Side-chain edits in a minibinder against a DUF4399 domain

A tryptophan on a strand of the target, a DUF4399 domain-containing protein from Betaproteobacteria, marked the site studied here, among hydrophobic strand residues and partly acidic loops. The starting binder was an 86-residue minibinder. All structures were computed, and every change in binding reflects how a structure prediction model judged the mutant's interface, not a measurement.

Target sequence: MKLPLPVLRYLIIPFFVQTLSIARADDHDAHSLPAISAEPAAQLFVDAPLPGPLAKGLVVVPFRTEHAKIVPVYGEAATHVVPRISHLHITLDHASWHWLQTNDEPIVIQGLSHGPHQLMVELADANHHQLAMQTVGFAIP

Starting binder: MKFKFKFNFKDYESELEFERDDKDFFEFQFMFLFDDGQPVQIQIRFEDGKVDVEVDGADDVDIIVDGNKVKIKIDDDNEVEVELNQ

This is the structural model for those sequences.
């Protein structure tokens, strides 16, 4: 059985909006306390590609997050949901575009050329603001 | 449940196996990057005995679902096959 032609859902979201030069003290309001509704800062942990698949040109990158759930849910209203809703932005080799990872299974990439490569893996909230970032380097044999 | 993926890219063949047992559904997502074409993202979802495949970035992808096996042919040199075993 063949499925119908896929609906094109190619989403390019330019990562930009805000510089770190903006004072963030207001986000950490010193009055403070108890942050009962506040979640701890989201964290992203990205592993090196699995060596077995990599030896055959298949890139498999496990990752995990803390205080952020990876799901394909978007929009300003979703940024207020607890537990925090998030997804990944993945950029290969400093490309001007990225793609989204929307579940917590490993990142899988096929077709890369021989030689060195770099992934930039960004954890983003439901409104596409960066929460955390890791860079992973590897080489295709 | 075991999911066995076989990736064929040009002259390369790779296998990847996942074992998952704690979810109501399983979803896998992978990216094919071509030298002279648009990137292709493929998403495969297994839920309640059904298989749904979504493909972004390619116009004419052959998808064959046969029981516990899904075969996705992107072009003559690029194919993904996944088999679900219990």
């Amino acid at each position: 059985m063949k499925l119908p032609l896929p609906v094109l859902r190619y989403l390019i979201i330019p990562f930009f909006v805000q510089t770190l030069s903006i004072a963030r003290a207001d986000d950490h309001d010193a009055h403070s306390l108890p942050a009962i509704s506040a979640e701890p800062a989201a964290q992203l942990f990205v592993d090196a590609p699995l060596p077995g698949p990599l030896a055959k040109g298949l890139v498999v990158v496990p990752f995990r997050t803390e205080h952020a759930k990876i799901v394909p849910v978007y929009g300003e209203a979703a940024t207020h949901v607890v537990p925090r809703i998030s997804h990944l932005h993945i950029t290969l080799d400093h490309a001007s575009w990225h793609w989204l990872q929307t579940n917590d299974e490993p990142i899988v990439i096929q077709g890369l050329s021989h030689g060195p490569h770099q992934l930039m893996v960004e954890l983003a909230d439901a409104n596409h603001h960066q929460l955390a970032m890791q860079t992973v380097g590897f080489a295709i044999p | 449940m075991k999911f066995k993926f076989k990736f064929n890219f040009k002259d390369y063949e790779s296998e990847l196996e996942f074992e998952r047992d704690d979810k109501d559904f399983f979803e896998f997502q992978f990216m094919f990057l071509f030298d002279d074409g648009q990137p292709v993202q493929i998403q495969i979802r297994f839920e309640d005995g059904k298989v749904d495949v979504e493909v972004d970035g390619a116009d004419d992808v052959d998808i064959i679902v046969d029981g516990n096996k899904v075969k996705i042919k992107i072009d003559d040199d690029n194919e993904v096959e996944v088999e679900l075993n219990q």

The binder's third strand paired with the target's backbone at V108 and Q110, near that tryptophan, W99. Its first two strands lay against the target's L58 and neighbouring residues. Each mutant was made from, and compared with, the best design so far, called the reference. Edited positions always belong to the binder.

1. The first mutant combined F to L at position 32, where the third-strand ring had packed against target Q110, with E to K at position 54, which had no steady target contact. The modelled interface was about as good as before, and the reference stood. The leucine still reached Q110 and the lysine found no partner, although the pose shifted. An aromatic ring did not appear essential for this packing.

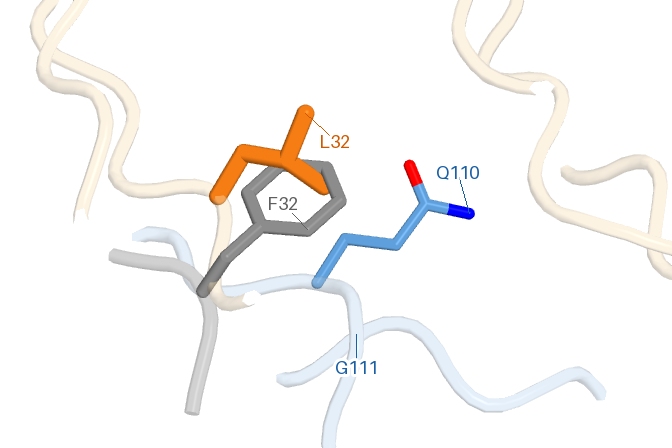
F to L at position 32 beside target Q110 and G111, with the old side chain gray, the new one orange and target residues blue. Dashes in these pictures mark polar contacts in a single prediction; the text goes by what most predictions agree on, which may be fewer bonds.

2. D to H at position 56, in the fifth strand, accompanied D to N at position 59, in a loop; neither aspartate had held a steady contact with the target. The model saw little difference, and neither edit was kept. The replacements also made no lasting contact, which probably explains why removing these charges mattered so little.

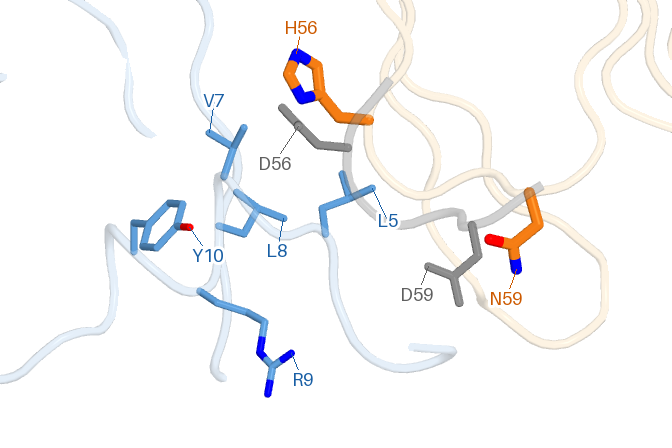
D to H at position 56 and D to N at position 59, with target L5, V7, L8, R9 and Y10.

3. Two third-strand edits followed, E to D at position 27 and M to Q at position 31. The glutamate's backbone had hydrogen-bonded to target N103, while the methionine had packed on W99 and paired with V108 and Q110. The modelled interface deteriorated sharply, and the pair was discarded. Q31 preserved the methionine's contacts, but D27 merely rested against N103, the pose shifted, and bonds to the target backbone at K56 and L100 disappeared. The loss could not be assigned to either edit alone.

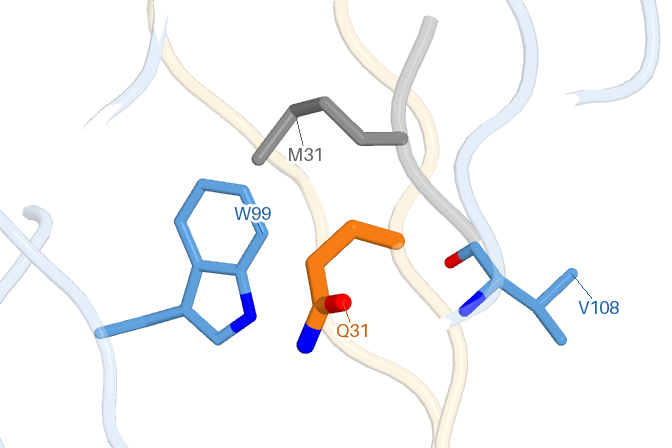
M to Q at position 31, with target W99 and V108.

4. D to S at position 56 replaced, by itself, an aspartate without a steady target partner. Predicted binding was essentially unchanged, and the reference remained. Serine, like histidine before it, formed no stable contact, suggesting that this position lay outside the working interface.

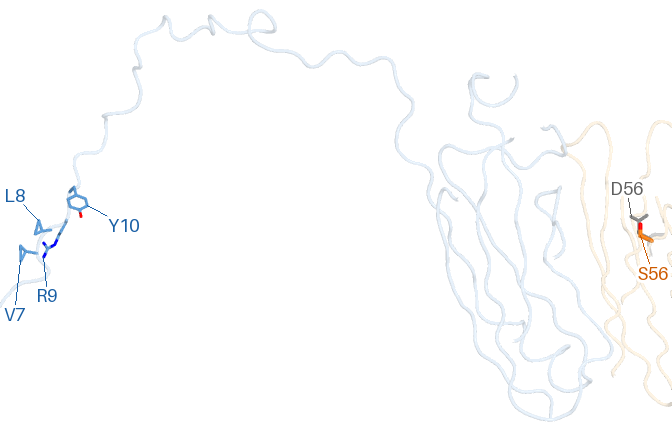
D to S at position 56, with target V7, L8, R9 and Y10.

5. F to Y at position 32 added a hydroxyl to the ring that had packed on target Q110. The modelled interface improved, and this mutant became the reference. Y32 retained the packing and added a hydrogen bond to Q110, while binder Q29 gained one to target Q101; bonds to K56, T102 and N103 were lost. Tyrosine plausibly suited a glutamine neighbour by offering both a flat surface and a polar group.

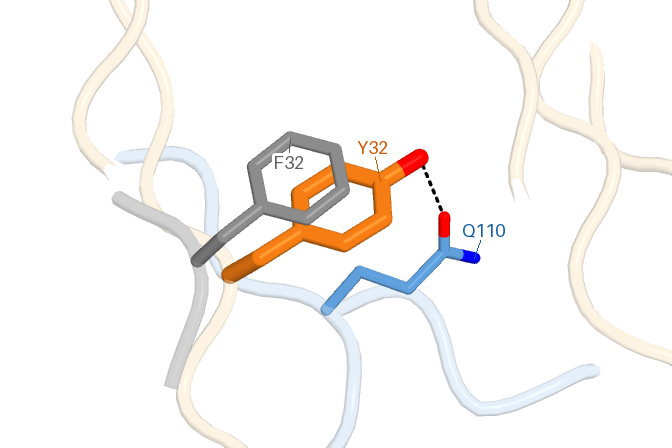
F to Y at position 32, with target Q110.

6. F to N at position 18 was paired with F to L at position 30. These rings, on the second and third strands, had rested on target P106 and V108 respectively. By the model, the mutant was less likely to bind, and it was set aside. N18 hydrogen-bonded to target E105 instead, and L30 reached V108 and I109. The new polar bond may have been poor compensation for a ring against proline, though either edit could have been responsible.

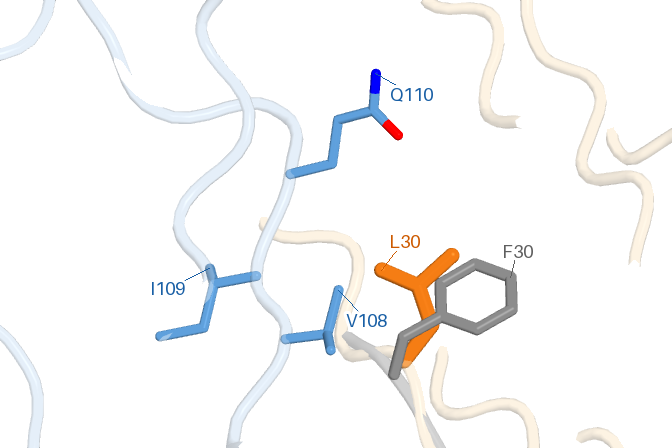
F to L at position 30, with target V108, I109 and Q110.

7. F to V at position 18, the contact with target P106, came with R to P at position 45, where the fourth-strand arginine had lain against target Y10. A large deterioration of the modelled interface left the reference in place. Neither new residue held a steady contact, and the pose moved. Valine was probably too short to reach P106, while proline, lacking a backbone amide hydrogen, may have disturbed its strand.

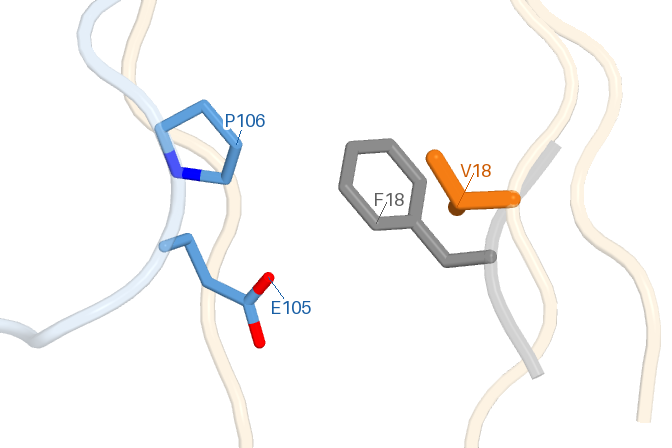
F to V at position 18, with target E105 and P106.

8. F to M at position 28, a third-strand contact with target V108, was combined with D to P at position 35, a loop residue that had only grazed target S113. The modelled interface held level, and the edits were not carried forward. M28 still packed on V108 and P35 settled against S113, although the hydrogen bonds from Q29 to target Q101 and from Y32 to target Q110 lapsed. Methionine seemed an adequate hydrophobic substitute.

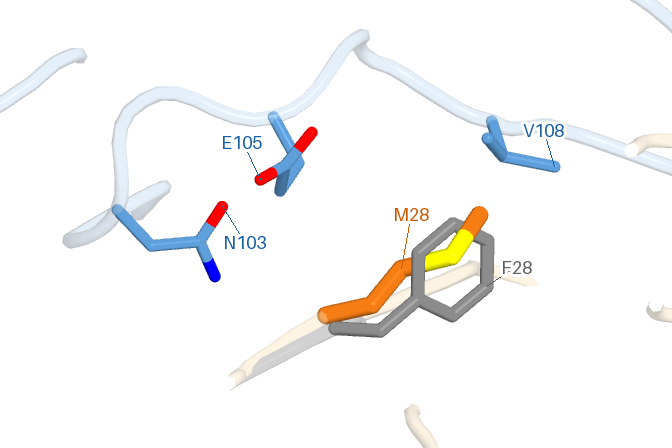
F to M at position 28, with target N103, E105 and V108.

9. F to M at position 28, against target V108, was next joined by Q to M at position 29. That glutamine had hydrogen-bonded to target Q101 and the backbone of L100 and T102. This mutant was far less likely to bind, by the model, and was dropped. In a shifted pose, M28 kept its contact, but M29 only packed against Q101, T102 and N103. Since M28 had been tolerated before, losing the glutamine's hydrogen-bonding amide was the likelier cause.

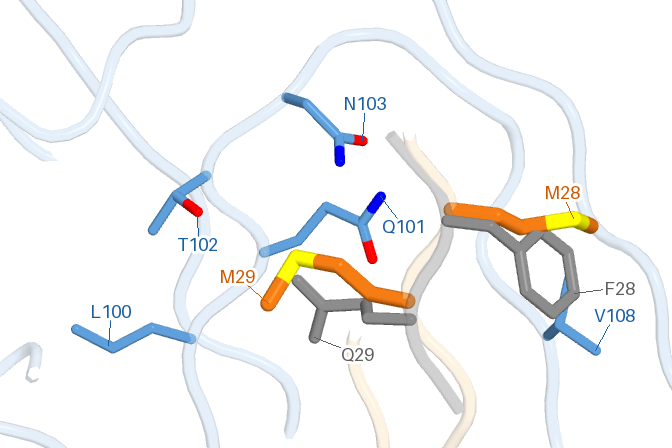
Q to M at position 29 and F to M at position 28, the old binder laid onto the new pose, with target L100, Q101, T102, N103 and V108.

10. F to Q at position 28 was tested alone, replacing the ring on target V108. The modelled interface deteriorated, so the phenylalanine stayed. Q28 only brushed V108 and the nearby loop, and neighbouring binder Q29 lost its bonds to target Q101 and T102. Glutamine resembles methionine in length, so the contrast pointed to a need for hydrophobic character.

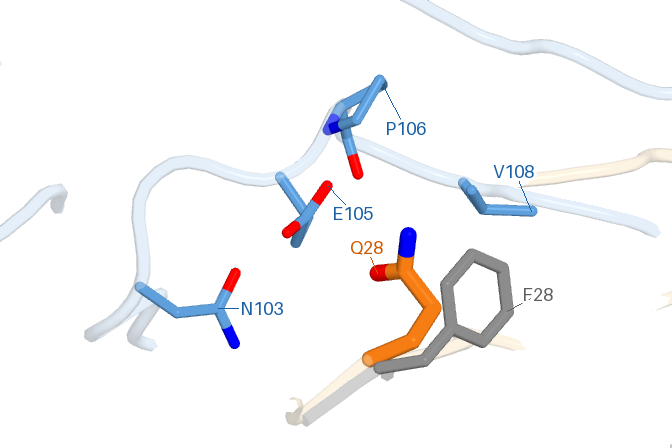
F to Q at position 28, with target N103, E105, P106 and V108.

11. E to Q at position 27, which had scarcely reached target N103 and E105, accompanied L to P at position 33. This loop leucine had nestled among target L92, W97, W99, I109 and L112, with its backbone bonded to Q110. Predicted binding fell steeply, and both edits were rejected. Q27 packed on N103, while P33 kept much of the hydrophobic contact but lost W99 and the backbone bond, and the pose shifted. Proline cannot donate a backbone hydrogen bond, so it probably broke the end of the strand pairing.

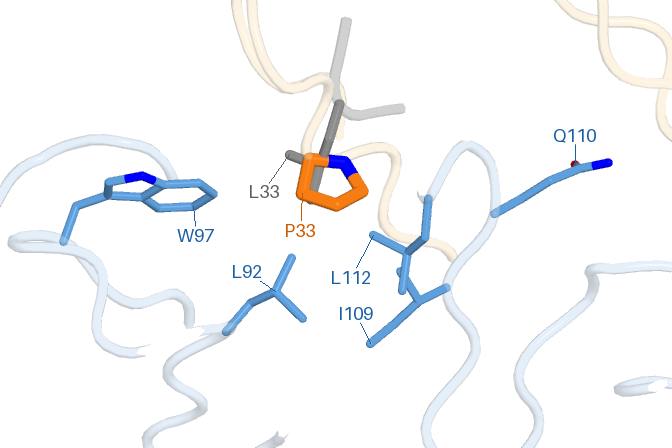
L to P at position 33, the old binder laid onto the new pose, with target L92, W97, I109, Q110 and L112.

12. E to K at position 13, whose second-strand backbone had bonded to target K56, was combined with M to Q at position 31, the contact with W99. The modelled interface improved, making this mutant the reference. K13 kept the backbone bond, and Q31 added a hydrogen bond to W99 while preserving the packing and strand pairing. Binder D36 gained bonds to target S113, despite approaching the like-charged D93, and Y32 lost its bond to Q110. An amide may have suited the partly polar tryptophan, but neither edit was isolated, and Q31 had also appeared in the much poorer third mutant, with a different partner edit and background.

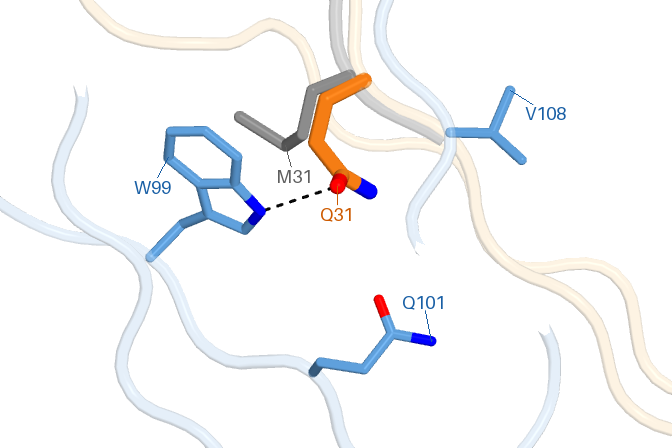
M to Q at position 31, with target W99, Q101 and V108.

13. E to I at position 27, marginally in contact with target N103 and E105, was paired with L to F at position 33, in the hydrophobic cluster around target W97. The model judged binding less likely, and the reference was retained. I27 packed on N103 and F33 kept all the leucine's partners, but the pose shifted and binder F28 left target V108. The bulkier ring may have displaced the strand, although the isoleucine could have contributed.

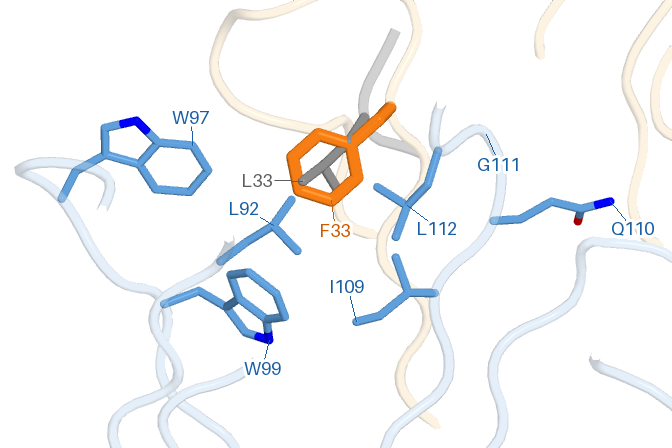
L to F at position 33, the old binder laid onto the new pose, with target L92, W97, W99, I109, Q110, G111 and L112.

14. F to Q at position 28, which now packed on target E105 and V108, came with P to V at position 39, a loop contact with target W97 and W99. The modelled interface deteriorated greatly, and neither edit survived. Q28 retained only E105 and V39 only W97, while binder L33 lost target W99 and I109. Thinner hydrophobic packing at both ends of the third strand probably accounted for the decline.

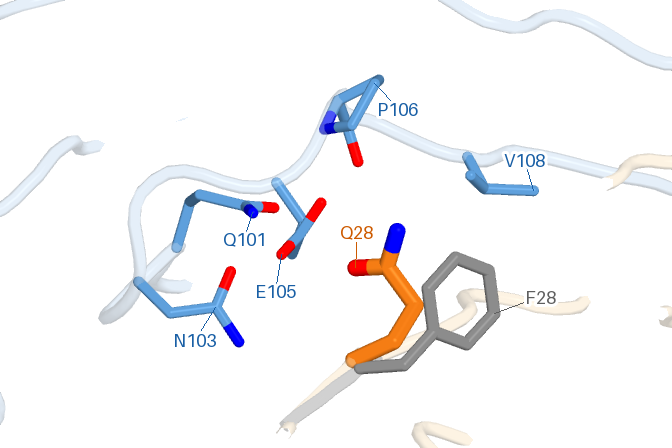
F to Q at position 28, the old binder laid onto the new pose, with target Q101, N103, E105, P106 and V108.

15. F to Q at position 28 and F to I at position 30 replaced two rings that had shared target V108. The result was far less likely to bind, by the model, and was not adopted. I30 still touched V108, but Q28 instead bonded to the backbone of target P106, and the pose moved. The added hydrogen bond apparently could not replace the hydrophobic cover over V108.

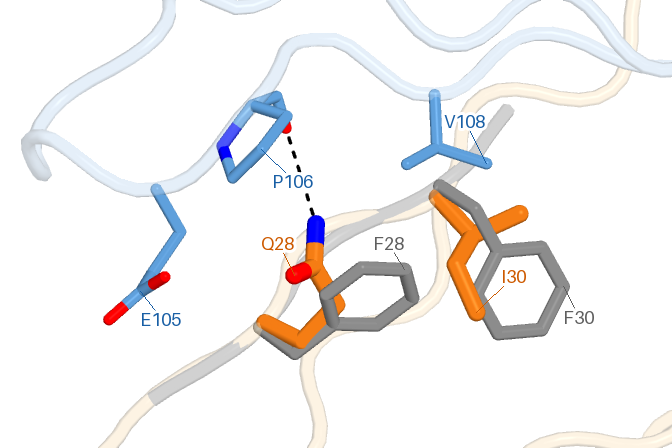
F to Q at position 28 and F to I at position 30, the old binder laid onto the new pose, with target E105, P106 and V108.

16. Y to F at position 12, a second-strand contact with target K56, accompanied L to V at position 33, in the hydrophobic cluster. The modelled interface worsened, leaving the reference unchanged. F12 still packed on K56, whereas V33 kept its backbone bond but reached neither target tryptophan, and binder D36 lost target S113. Valine was plausibly too short, though the missing tyrosine hydroxyl may also have mattered.

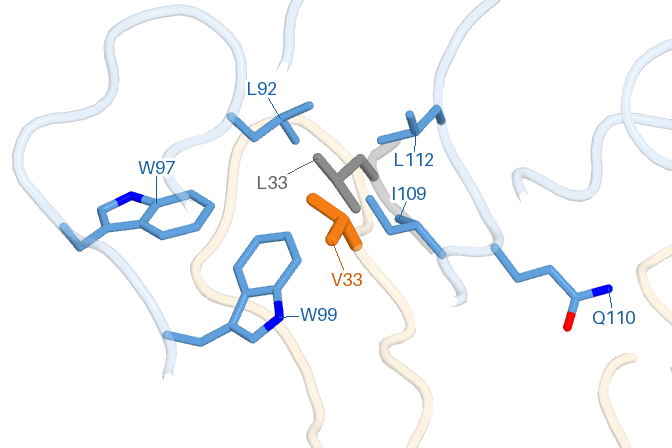
L to V at position 33, with target L92, W97, W99, I109, Q110 and L112.

17. Y to R at position 12 alone replaced the ring lying against target K56. By the model, binding became less likely, and the tyrosine was kept. R12 packed on target K56 and G57 and bonded to the backbone of P141, while binder D36 again lost S113. A positive charge beside lysine may have been unfavorable, but the contacts did not clearly explain the result.

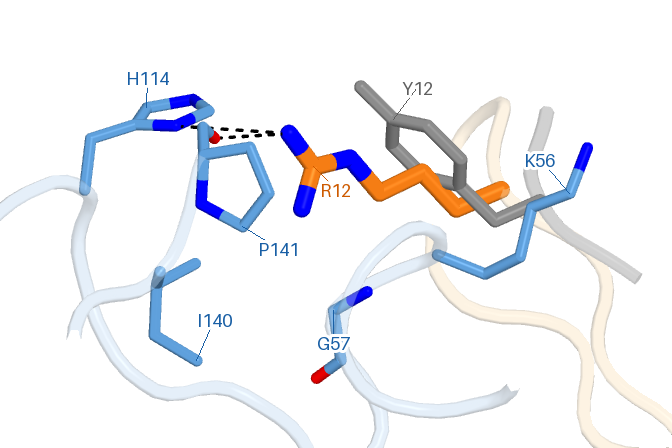
Y to R at position 12, with target K56, G57, H114, I140 and P141.

The best design overall was the twelfth mutant, which carried E to K at position 13, M to Q at position 31 and F to Y at position 32. Its modelled interface was confident and improved on the start.

Final binder: MKFKFKFNFKDYKSELEFERDDKDFFEFQFQYLFDDGQPVQIQIRFEDGKVDVEVDGADDVDIIVDGNKVKIKIDDDNEVEVELNQ

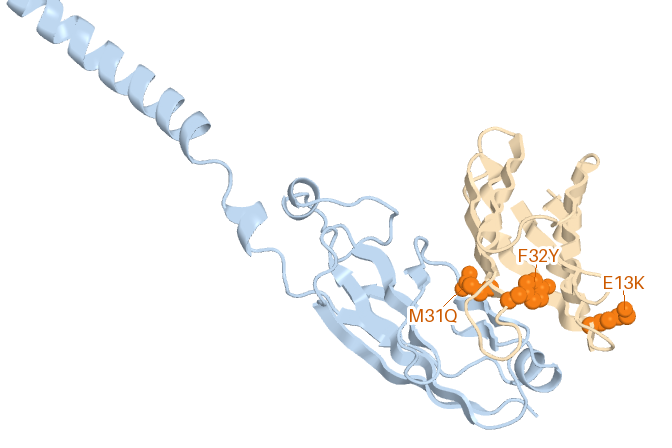
The whole final complex, with the target pale blue, the binder pale orange and side chains differing from the start as orange spheres.

The predictions favored a binder strand paired with the target's V108 and Q110, with hydrophobic support on either side. Binder position 28 needed a nonpolar side chain against V108, either phenylalanine or possibly methionine, and position 33 did best with leucine among the target's L92, W97, W99, I109 and L112. Paired edits suggested, less firmly, keeping F18 over target P106, F30 over V108 and P39 against the tryptophans.

Polar groups were favored at particular places: glutamine at binder position 29 for the target's L100 to T102, tyrosine at 32 beside Q110 and at 12 beside K56, and glutamine at 31 against W99, at least alongside K13 and Y32. The model argued against glutamine at 28, arginine at 12 and, from paired edits, methionine at 29 or a smaller, bulkier or proline residue at 33. A new hydrogen bond was not enough where it came at the cost of hydrophobic packing.